# Study guide: a nanobody against an antigenic cell wall galactomannoprotein

The target is the antigenic cell wall galactomannoprotein from sordariomyceta; the sequence may be one domain of it.

Target sequence: MRFTILPLFFLASKVLCDGQAIVDAISEISNTTTSLNQTVSSWSGSLLTSFPIVTLSAKLLIDINTGTWVASSSANLTLIETITIATATQNLVTVVEETLDTIVSAKPKFDKLLFSPLILLNLVEEQSATDKFSAKIIEKIPAAFQETARTIVAPVDTAFDAAIADYKL

Starting nanobody, the first template: QVQLQESGGGLVQAGGSLRLSCAASGTLSSFILMGWYRQAPGKERELVAGIAYNGITDYADSVKSRFTISRDNAKNTVYLQMNSLKPEDTAVYYCAADNFRGETGQYWGQGTQVTVSS

A model of the two together, with the target as the first chain:
């Protein structure tokens, strides 16, 4: 019985490999986004304490682009994998919305360093990368759930659009 | 593609001065931030001086008024002038460069040793 269950458990793990790889990519993005939020939230506005903000912003773009590659390499996703990804995505959407609000609130500090044009460019690049990542995941989920997935991620674009508009002022 | 090379470290007596150089193989103006970090034995690496692309500078409290960071874009070089050196300034000094670009967030030199004797 135990040895028979072990092969079945191994097969279930293998079936979930592509979905778990995408969940892991979403989790890495969420962790980097959370770190960025915490860093900007506690940021004094000094140049030296801006160094981790720049580093985390670059890492975030790397994480998103890595996630797009992972999704592009994935087979079509099962229903179970789709549900797992949807849960991870909903958590990411919340963290992204909070972080963009924090970045908007920090604009006066970035203005003092003359960094706001660079933050604007970074926001545009991150929005483009995020759109590519979500589009690639959506291609891989069952067709019946694709419109629901678009609804789940739509607030991310709205939050980016608002932050970008604020930084253009 | 970008490589950073530190030089100018050595042994100096307390109260003395050293000038560290960080030569870049790429264009320095493409980086948002350049900085000098140091790591003493048994301690974590700490950022002590920074310079932005627009020339704004900042310093850790422990080195303020004694250290000066500067940049020469024509030579692709960042400098750290260290005056009134103390034994507590003894560390390996690393140059780092940051930008928002996605290949890497940060580039590092291999470090140069500074030893301040009492």
């Amino acid at each position: 019985m135990r040895f028979t269950i072990l092969p079945l458990f191994f097969l279930a793990s293998k079936v979930l490999c592509d979905g778990q790889a995408i969940v892991d990519a979403i989790s890495e993005i969420s962790n980097t986004t959370t770190s960025l939020n915490q860093t900007v939230s506690s940021w004094s506005g000094s140049l030296l304490t801006s160094f981790p903000i720049v580093t985390l912003s670059a890492k975030l773009l790397i994480d998103i682009n890595t996630g797009t590659w992972v999704a592009s390499s994935s087979a079509n996703l099962t229903l179970i994998e789709t549900i797992t990804i949807a849960t991870a995505t909903q958590n990411l959407v919340t963290v992204v919305e909070e972080t963009l609000d924090t970045i908007v609130s920090a604009k006066p500090k970035f203005d003092k360093l003359l960094f706001s044009p660079l933050i604007l460019l970074n926001l545009v690049e991150e929005q483009s990368a995020t759109d590519k990542f979500s589009a690639k995941i959506i291609e891989k989920i069952p067709a019946a759930f694709q419109e629901t997935a678009r609804t789940i991620v739509a607030p991310v674009d709205t939050a980016f659009d608002a932050a970008i508009a604020d930084y253009k002022l | 593609q970008v490589q950073l090379q530190e030089s100018g470290g050595g042994l100096v007596q307390a109260g003395g001065s050293l000038r560290l150089s960080c030569a870049a193989s790429g264009t320095l103006s493409s980086f948002i931030l350049m900085g000098w970090y140091r790591q003493a034995p048994g301690k974590e690496r700490e950022l002590v001086a920074g310079i932005a692309y627009n020339g704004i500078t900042d310093y850790a409290d422990s080195v303020k008024s004694r250290f000066t960071i500067s940049r020469d874009n024509a030579k692709n070089t960042v400098y750290l002038q260290m005056n009134s050196l103390k034994p507590e300034d003894t560390a390996v000094y690393y140059c780092a460069a940051d930008n928002f670009r996605g290949e890497t967030g940060q580039y590092w030199g291999q470090g140069t040793q500074v030893t301040v004797s009492s």

Residues are numbered sequentially along each chain. All structures and effects here are computed, not measured: each effect comes from a model's prediction of the interface, and no experiment has confirmed any of them.

1. Q: True or false: Leu33Ile in CDR1, Thr57Leu in CDR2 and Gln106Tyr in CDR3, made together, would cost the binder some of its predicted binding to the target.

A: True; a large loss is predicted, and the template stays unchanged. Binder Leu33 packs against the target's Leu47, Phe51, Val54 and Phe115, but Ile33 keeps only Leu47 and Phe51. Residue 57 has only marginal contact with Leu47 either way. Tyr106 adds packing on Phe51 and a hydrogen bond to its backbone. The lost nonpolar contacts at 33 may outweigh that gain, though the three mutations are not separated.

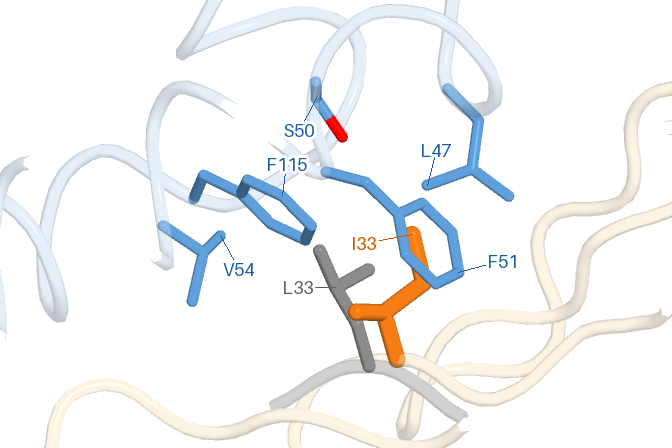
Close-up of Leu33Ile, with the old side chain in gray, the new one in orange and the target's Leu47, Ser50, Phe51, Val54 and Phe115 in blue. Only one of the repeated predictions is pictured each time, with dashes for its possible hydrogen bonds; the text follows the consensus of the predictions, so the two can differ.

2. Q: Classify the predicted effect of Phe100Val, in CDR3, on interface affinity: enhancing, neutral, or detrimental?

A: Detrimental, by prediction, so the template is kept. Phe100 reaches the target's Val54, Ser57, Leu118, Ile119 and Asn122; Val100 holds on to Val54 alone. Nearby, the binder's Ile32 gains Val54 but loses Phe115, and its Tyr53 loses Leu118. Valine is nonpolar too, so the likely problem is size: it seems too small to cover this patch.

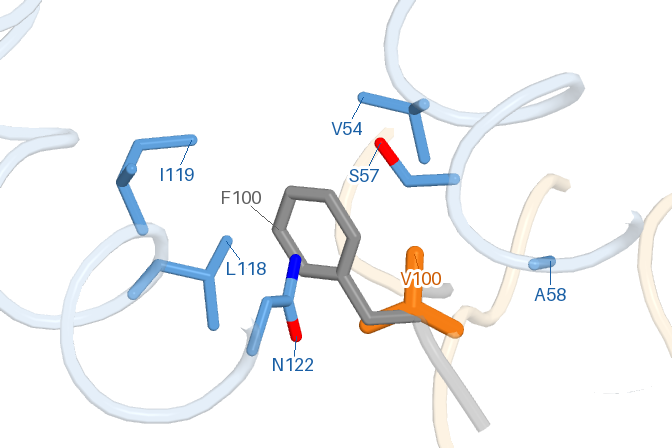
Close-up of Phe100Val with the target's Val54, Ser57, Ala58, Leu118, Ile119 and Asn122.

3. Q: If Glu103Val, in CDR3, went into the binder, would the predicted complex with the target be more or less stable?

A: Less stable, according to the model, and the template does not change. Glu103 sits at the edge of the interface, with only a marginal contact to the target's Ile62, and Val103 is placed much the same. The mutation swaps a charged side chain for a nonpolar one, but the contacts do not explain the loss.

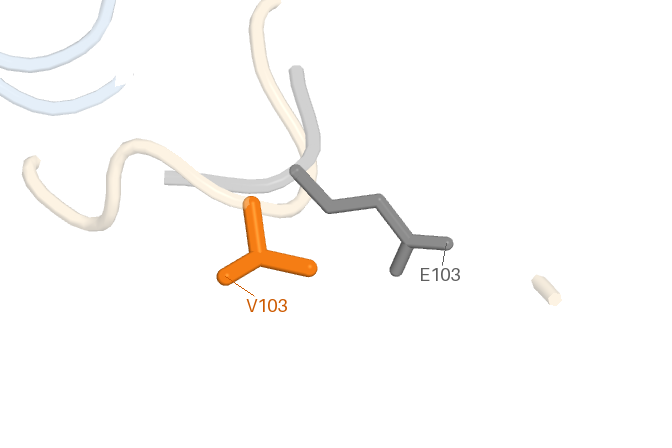
Close-up of Glu103Val, where no target residue is close enough to be drawn.

4. Q: Does combining Ile32Leu in CDR1, Tyr59Asn in CDR2 and Phe100Tyr in CDR3 strengthen the predicted binding of the binder to the target?

A: No, binding is predicted to get weaker, and the template carries on as before. Tyr100 gains a hydrogen bond to the backbone of the target's Leu118 and still packs on Leu118 and Asn122, but it loses Val54, Ser57 and Ile119. Leu32 trades Leu118 for Val54 while keeping Phe115. Residue 59 has little contact with Leu48 before or after. One possible reading is that the new polar contact does not repay the lost packing, but no single mutation can be blamed.

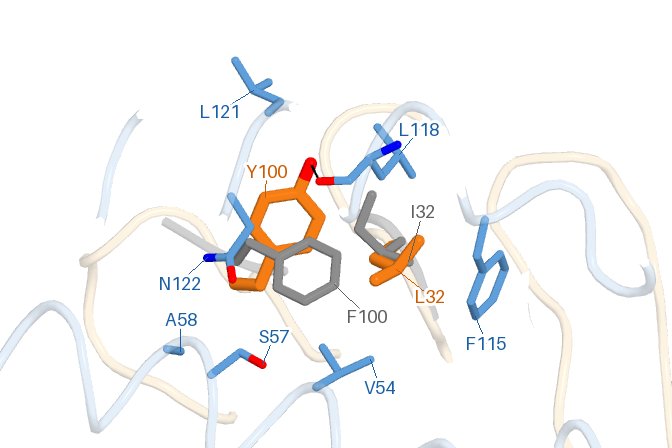
Close-up of Phe100Tyr and Ile32Leu with the target's Val54, Ser57, Ala58, Phe115, Leu118, Leu121 and Asn122.

5. Q: True or false: Leu33Met, in CDR1, would cost the binder some of its predicted binding to the target.

A: True, binding is predicted to be lost, and the template keeps Leu33. Met33 retains every target contact that leucine makes (Leu47, Phe51, Val54 and Phe115) and adds Ser50. The contacts therefore do not explain the result. It is a useful warning that a longer contact list need not mean a better predicted interface.

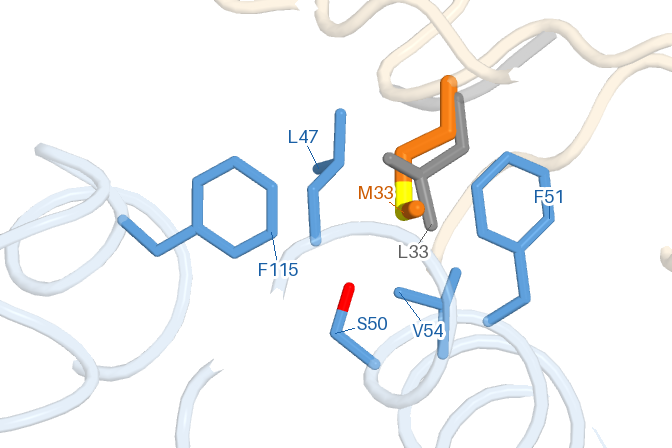
Close-up of Leu33Met with the target's Leu47, Ser50, Phe51, Val54 and Phe115.

6. Q: Classify the predicted effect of Asp98Leu, in CDR3, on interface affinity: enhancing, neutral, or detrimental?

A: Enhancing, by prediction; this design becomes the new template, so Leu98 is carried forward. Asp98 packs on the target's Val54 and hydrogen-bonds to Thr55. Leu98 gives up that bond, keeps Val54 and adds Phe51, which the binder's framework Tyr37 now also packs against. A nonpolar side chain probably suits the nonpolar pair Phe51 and Val54 better than a charged one does.

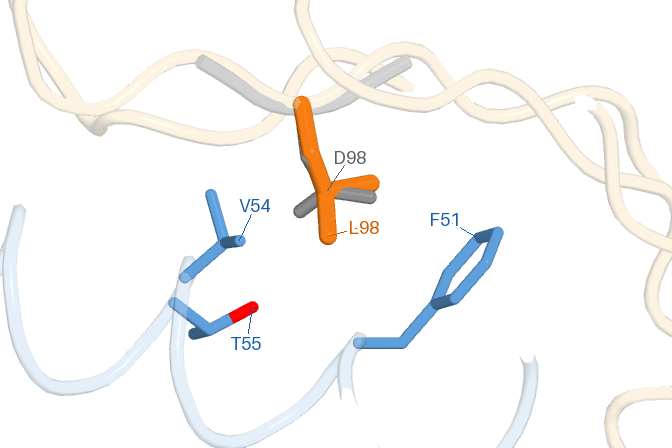
Close-up of Asp98Leu with the target's Phe51, Val54 and Thr55.

7. Q: If Phe100Tyr, Gly102Val and Gly105Met, all in CDR3, went into the binder together, would the predicted complex with the target be more or less stable?

A: Less stable, in the model's estimate, so the Leu98 template stands. Tyr100 hydrogen-bonds to the backbone of the target's Leu118 and packs on Val54, Leu118 and Asn122, but loses Ser57 and Ile119. Met105 turns a glancing contact into packing on Thr55, Ala58 and Lys59. Val102 has no steady contact with the target. The losses at 100 may contribute, but the contacts alone do not settle why the combination falls short.

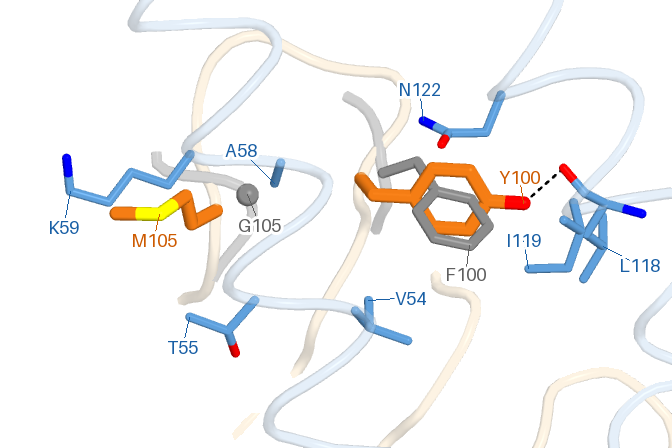
Close-up of Phe100Tyr and Gly105Met with the target's Val54, Thr55, Ala58, Lys59, Leu118, Ile119 and Asn122.

8. Q: Does combining Asp58Ala in CDR2 with Phe100Tyr and Arg101Lys in CDR3 strengthen the predicted binding of the binder to the target?

A: No, binding is predicted to get much weaker, and the template is retained. In the template, Asp58 hydrogen-bonds to the backbone of the target's Leu47 and Leu48, Phe100 packs broadly, and Arg101 forms a salt bridge with Glu125. The model cannot place the variant reliably, so its new contacts cannot be read. Alanine has no polar group to replace the Asp58 hydrogen bonds, which may matter here, but the three mutations are not separated.

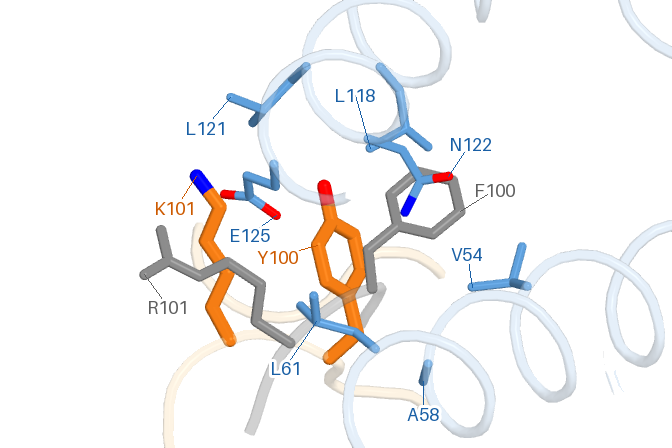
Close-up of Phe100Tyr and Arg101Lys with the target's Val54, Ala58, Leu61, Leu118, Leu121, Asn122 and Glu125.

9. Q: True or false: Phe100Leu, in CDR3, would cost the binder some of its predicted binding to the target.

A: False; binding is predicted to be retained at about the same level. With no clear gain, the template keeps Phe100. Leu100 still packs on the target's Val54, Leu118 and Asn122, though it loses Ser57 and Ile119, and the binder's Ile32 picks up Val54. Leucine is larger than valine, which may be why it holds enough of this nonpolar surface.

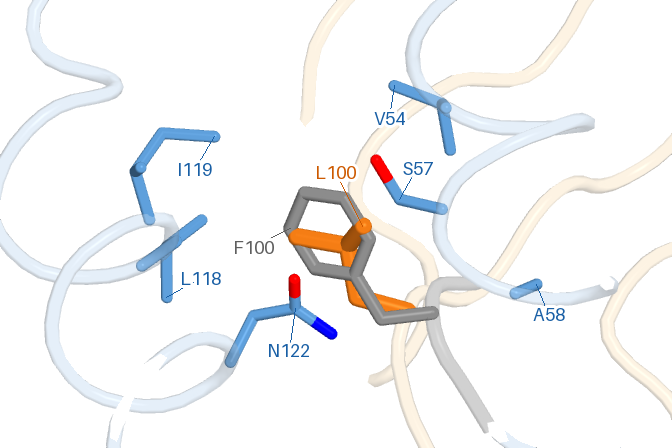
Close-up of Phe100Leu with the target's Val54, Ser57, Ala58, Leu118, Ile119 and Asn122.

10. Q: Classify the predicted effect of Ile32Val, in CDR1, on interface affinity: enhancing, neutral, or detrimental?

A: Neutral, by prediction, and the template keeps Ile32. Both side chains pack on the target's Phe115 and Leu118. Valine is slightly smaller but equally nonpolar, which fits the unchanged contacts and the unchanged outcome.

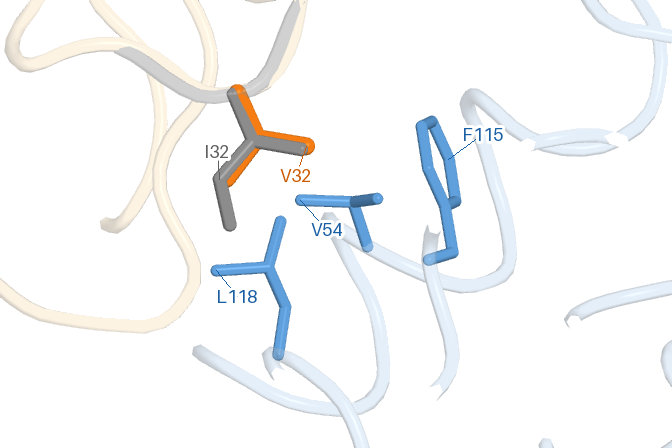
Close-up of Ile32Val with the target's Val54, Phe115 and Leu118.

11. Q: If Asp58Thr in CDR2 went into the binder with Thr104Val and Gly105Asp in CDR3, would the predicted complex with the target be more or less stable?

A: Much less stable, the model suggests, so the template remains in place. Asp58 again starts with its hydrogen bonds to the backbone of the target's Leu47 and Leu48, while Thr104 and Gly105 have only marginal contacts. The variant has no dependable predicted placement, so its contacts cannot explain the loss. Losing the acidic group at 58 is one candidate cause, and adding one at 105 is another.

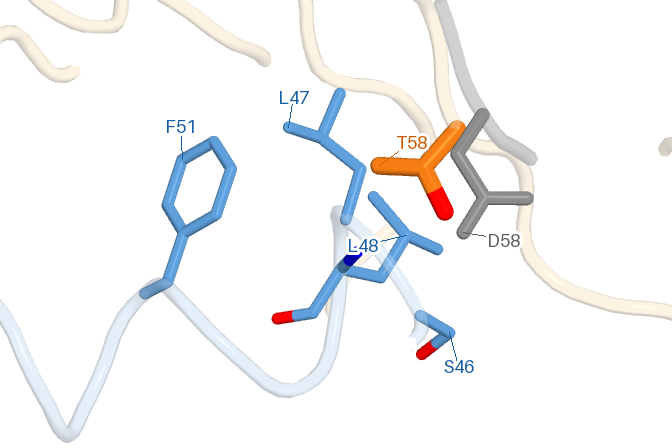
Close-up of Asp58Thr, with the variant laid onto the earlier design's pose, and the target's Ser46, Leu47, Leu48 and Phe51.

12. Q: Does Gly50Thr, in CDR2, strengthen the predicted binding of the binder to the target?

A: No, binding is predicted to get much weaker, and the template keeps Gly50. Glycine only brushes the target's Leu47, Leu48 and Phe51, whereas Thr50 packs on all three. More contact accompanies a far worse prediction, so the contact list does not account for it. Perhaps the added bulk strains a place that suits a residue with no side chain.

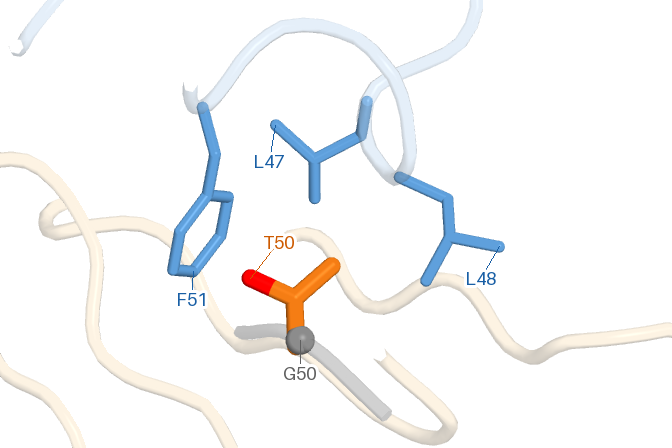
Close-up of Gly50Thr with the target's Leu47, Leu48 and Phe51.

13. Q: True or false: Asn54Gly in CDR2, together with Phe100Tyr and Arg101Ser in CDR3, would cost the binder some of its predicted binding to the target.

A: True, binding is predicted to be lost, and the template is not replaced. Asn54 hydrogen-bonds to the backbone of the target's Leu113; Gly54 has no steady contact. Tyr100 keeps only Leu118 and Asn122, and Ser101 loses the salt bridge with Glu125. The binder's Tyr53 also loses its hydrogen bond to the backbone of Leu114 and its packing on Phe115, while Ile32 gains Val54. The lost polar and charged contacts plausibly add up, though their shares are unknown.

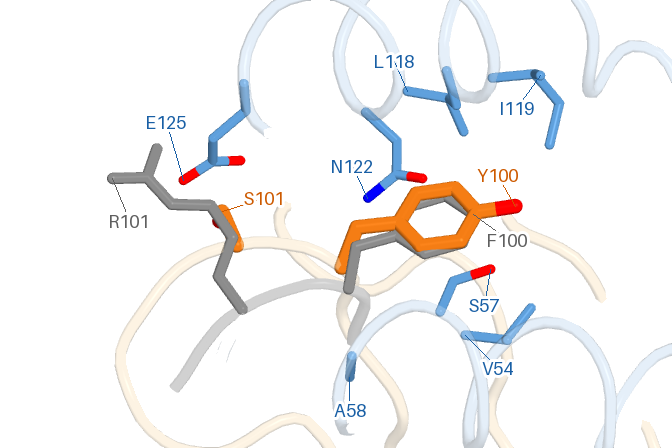
Close-up of Phe100Tyr and Arg101Ser with the target's Val54, Ser57, Ala58, Leu118, Ile119, Asn122 and Glu125.

14. Q: Classify the predicted effect of Leu33Phe and Met34Tyr in CDR1, combined with Gly105Val in CDR3, on interface affinity: enhancing, neutral, or detrimental?

A: Strongly detrimental, by prediction, so the template is unchanged. Leu33 packs on the target's Leu47, Phe51, Val54 and Phe115, while Met34 and Gly105 have only slight contact. The variant's position on the target is too uncertain to interpret. All three mutations add bulk, which may not fit, but nothing shows which one matters most.

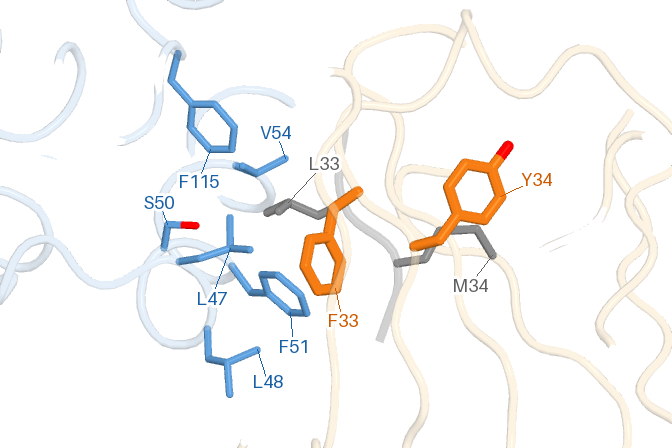
Close-up of Leu33Phe and Met34Tyr with the target's Leu47, Leu48, Ser50, Phe51, Val54 and Phe115.

15. Q: If Ile32Val in CDR1 went into the binder with Gly105Ala and Gln106Glu in CDR3, would the predicted complex with the target be more or less stable?

A: More stable, by prediction, and this design becomes the template. Val32 keeps the packing on the target's Phe115 and Leu118. Ala105 now packs on Thr55, Ala58 and Lys59, where glycine had only marginal contact, and Glu106 packs on Thr55 and hydrogen-bonds to it. Since Ile32Val alone is predicted to be neutral, the gain more likely involves 105, 106 or the combination, but these are not separated.

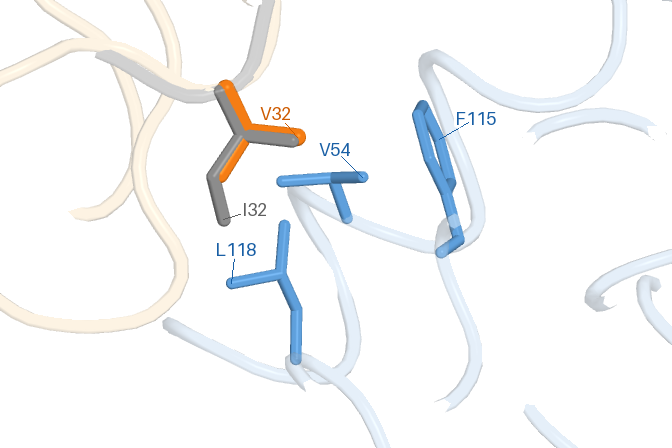
Close-up of Ile32Val, in the design that also carries Gly105Ala and Gln106Glu, with the target's Val54, Phe115 and Leu118.

The last template is the best design overall, and its predicted binding is far better than the starting nanobody's. It carries Ile32Val, Asp98Leu, Gly105Ala and Gln106Glu.

Final design: QVQLQESGGGLVQAGGSLRLSCAASGTLSSFVLMGWYRQAPGKERELVAGIAYNGITDYADSVKSRFTISRDNAKNTVYLQMNSLKPEDTAVYYCAALNFRGETAEYWGQGTQVTVSS

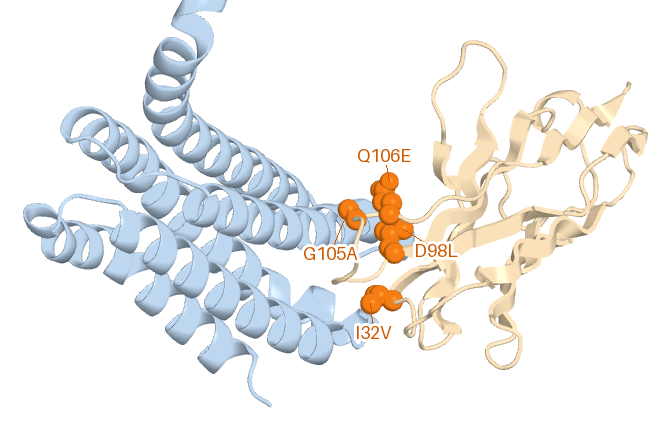
The whole final complex, with the target in pale blue, the binder in pale orange and the side chains that differ from the start as orange spheres.

What this target wants from a binder

The predictions favor a nonpolar core. At binder position 98, leucine is preferred to aspartate beside the target's Phe51 and Val54. Position 100 calls for a large nonpolar side chain: phenylalanine and leucine are about equal, and valine is worse. Tyrosine there appears only in losing combinations, so its own effect is unproven. Position 33 favors leucine; methionine alone is worse, and isoleucine and phenylalanine fail only in company. Position 32 accepts isoleucine or valine.

Around that core, polar anchors look worth keeping: Asp58 to the backbone of Leu47 and Leu48, Asn54 to the backbone of Leu113, and Arg101 to Glu125. Each is lost only in combinations that do worse, so the support is suggestive. Tyr53 and Ile56 also make contacts, but neither is mutated here.

Keep Gly50, since threonine there is predicted to be very costly, and keep Glu103, although its role is unclear. Alanine at 105 and glutamate at 106 belong to the best design, but their separate contributions are unknown; methionine, aspartate and valine at 105 occur only in losing combinations. Above all, avoid judging a mutation by its number of contacts: Leu33Met and Gly50Thr both add contacts and are both predicted to weaken binding.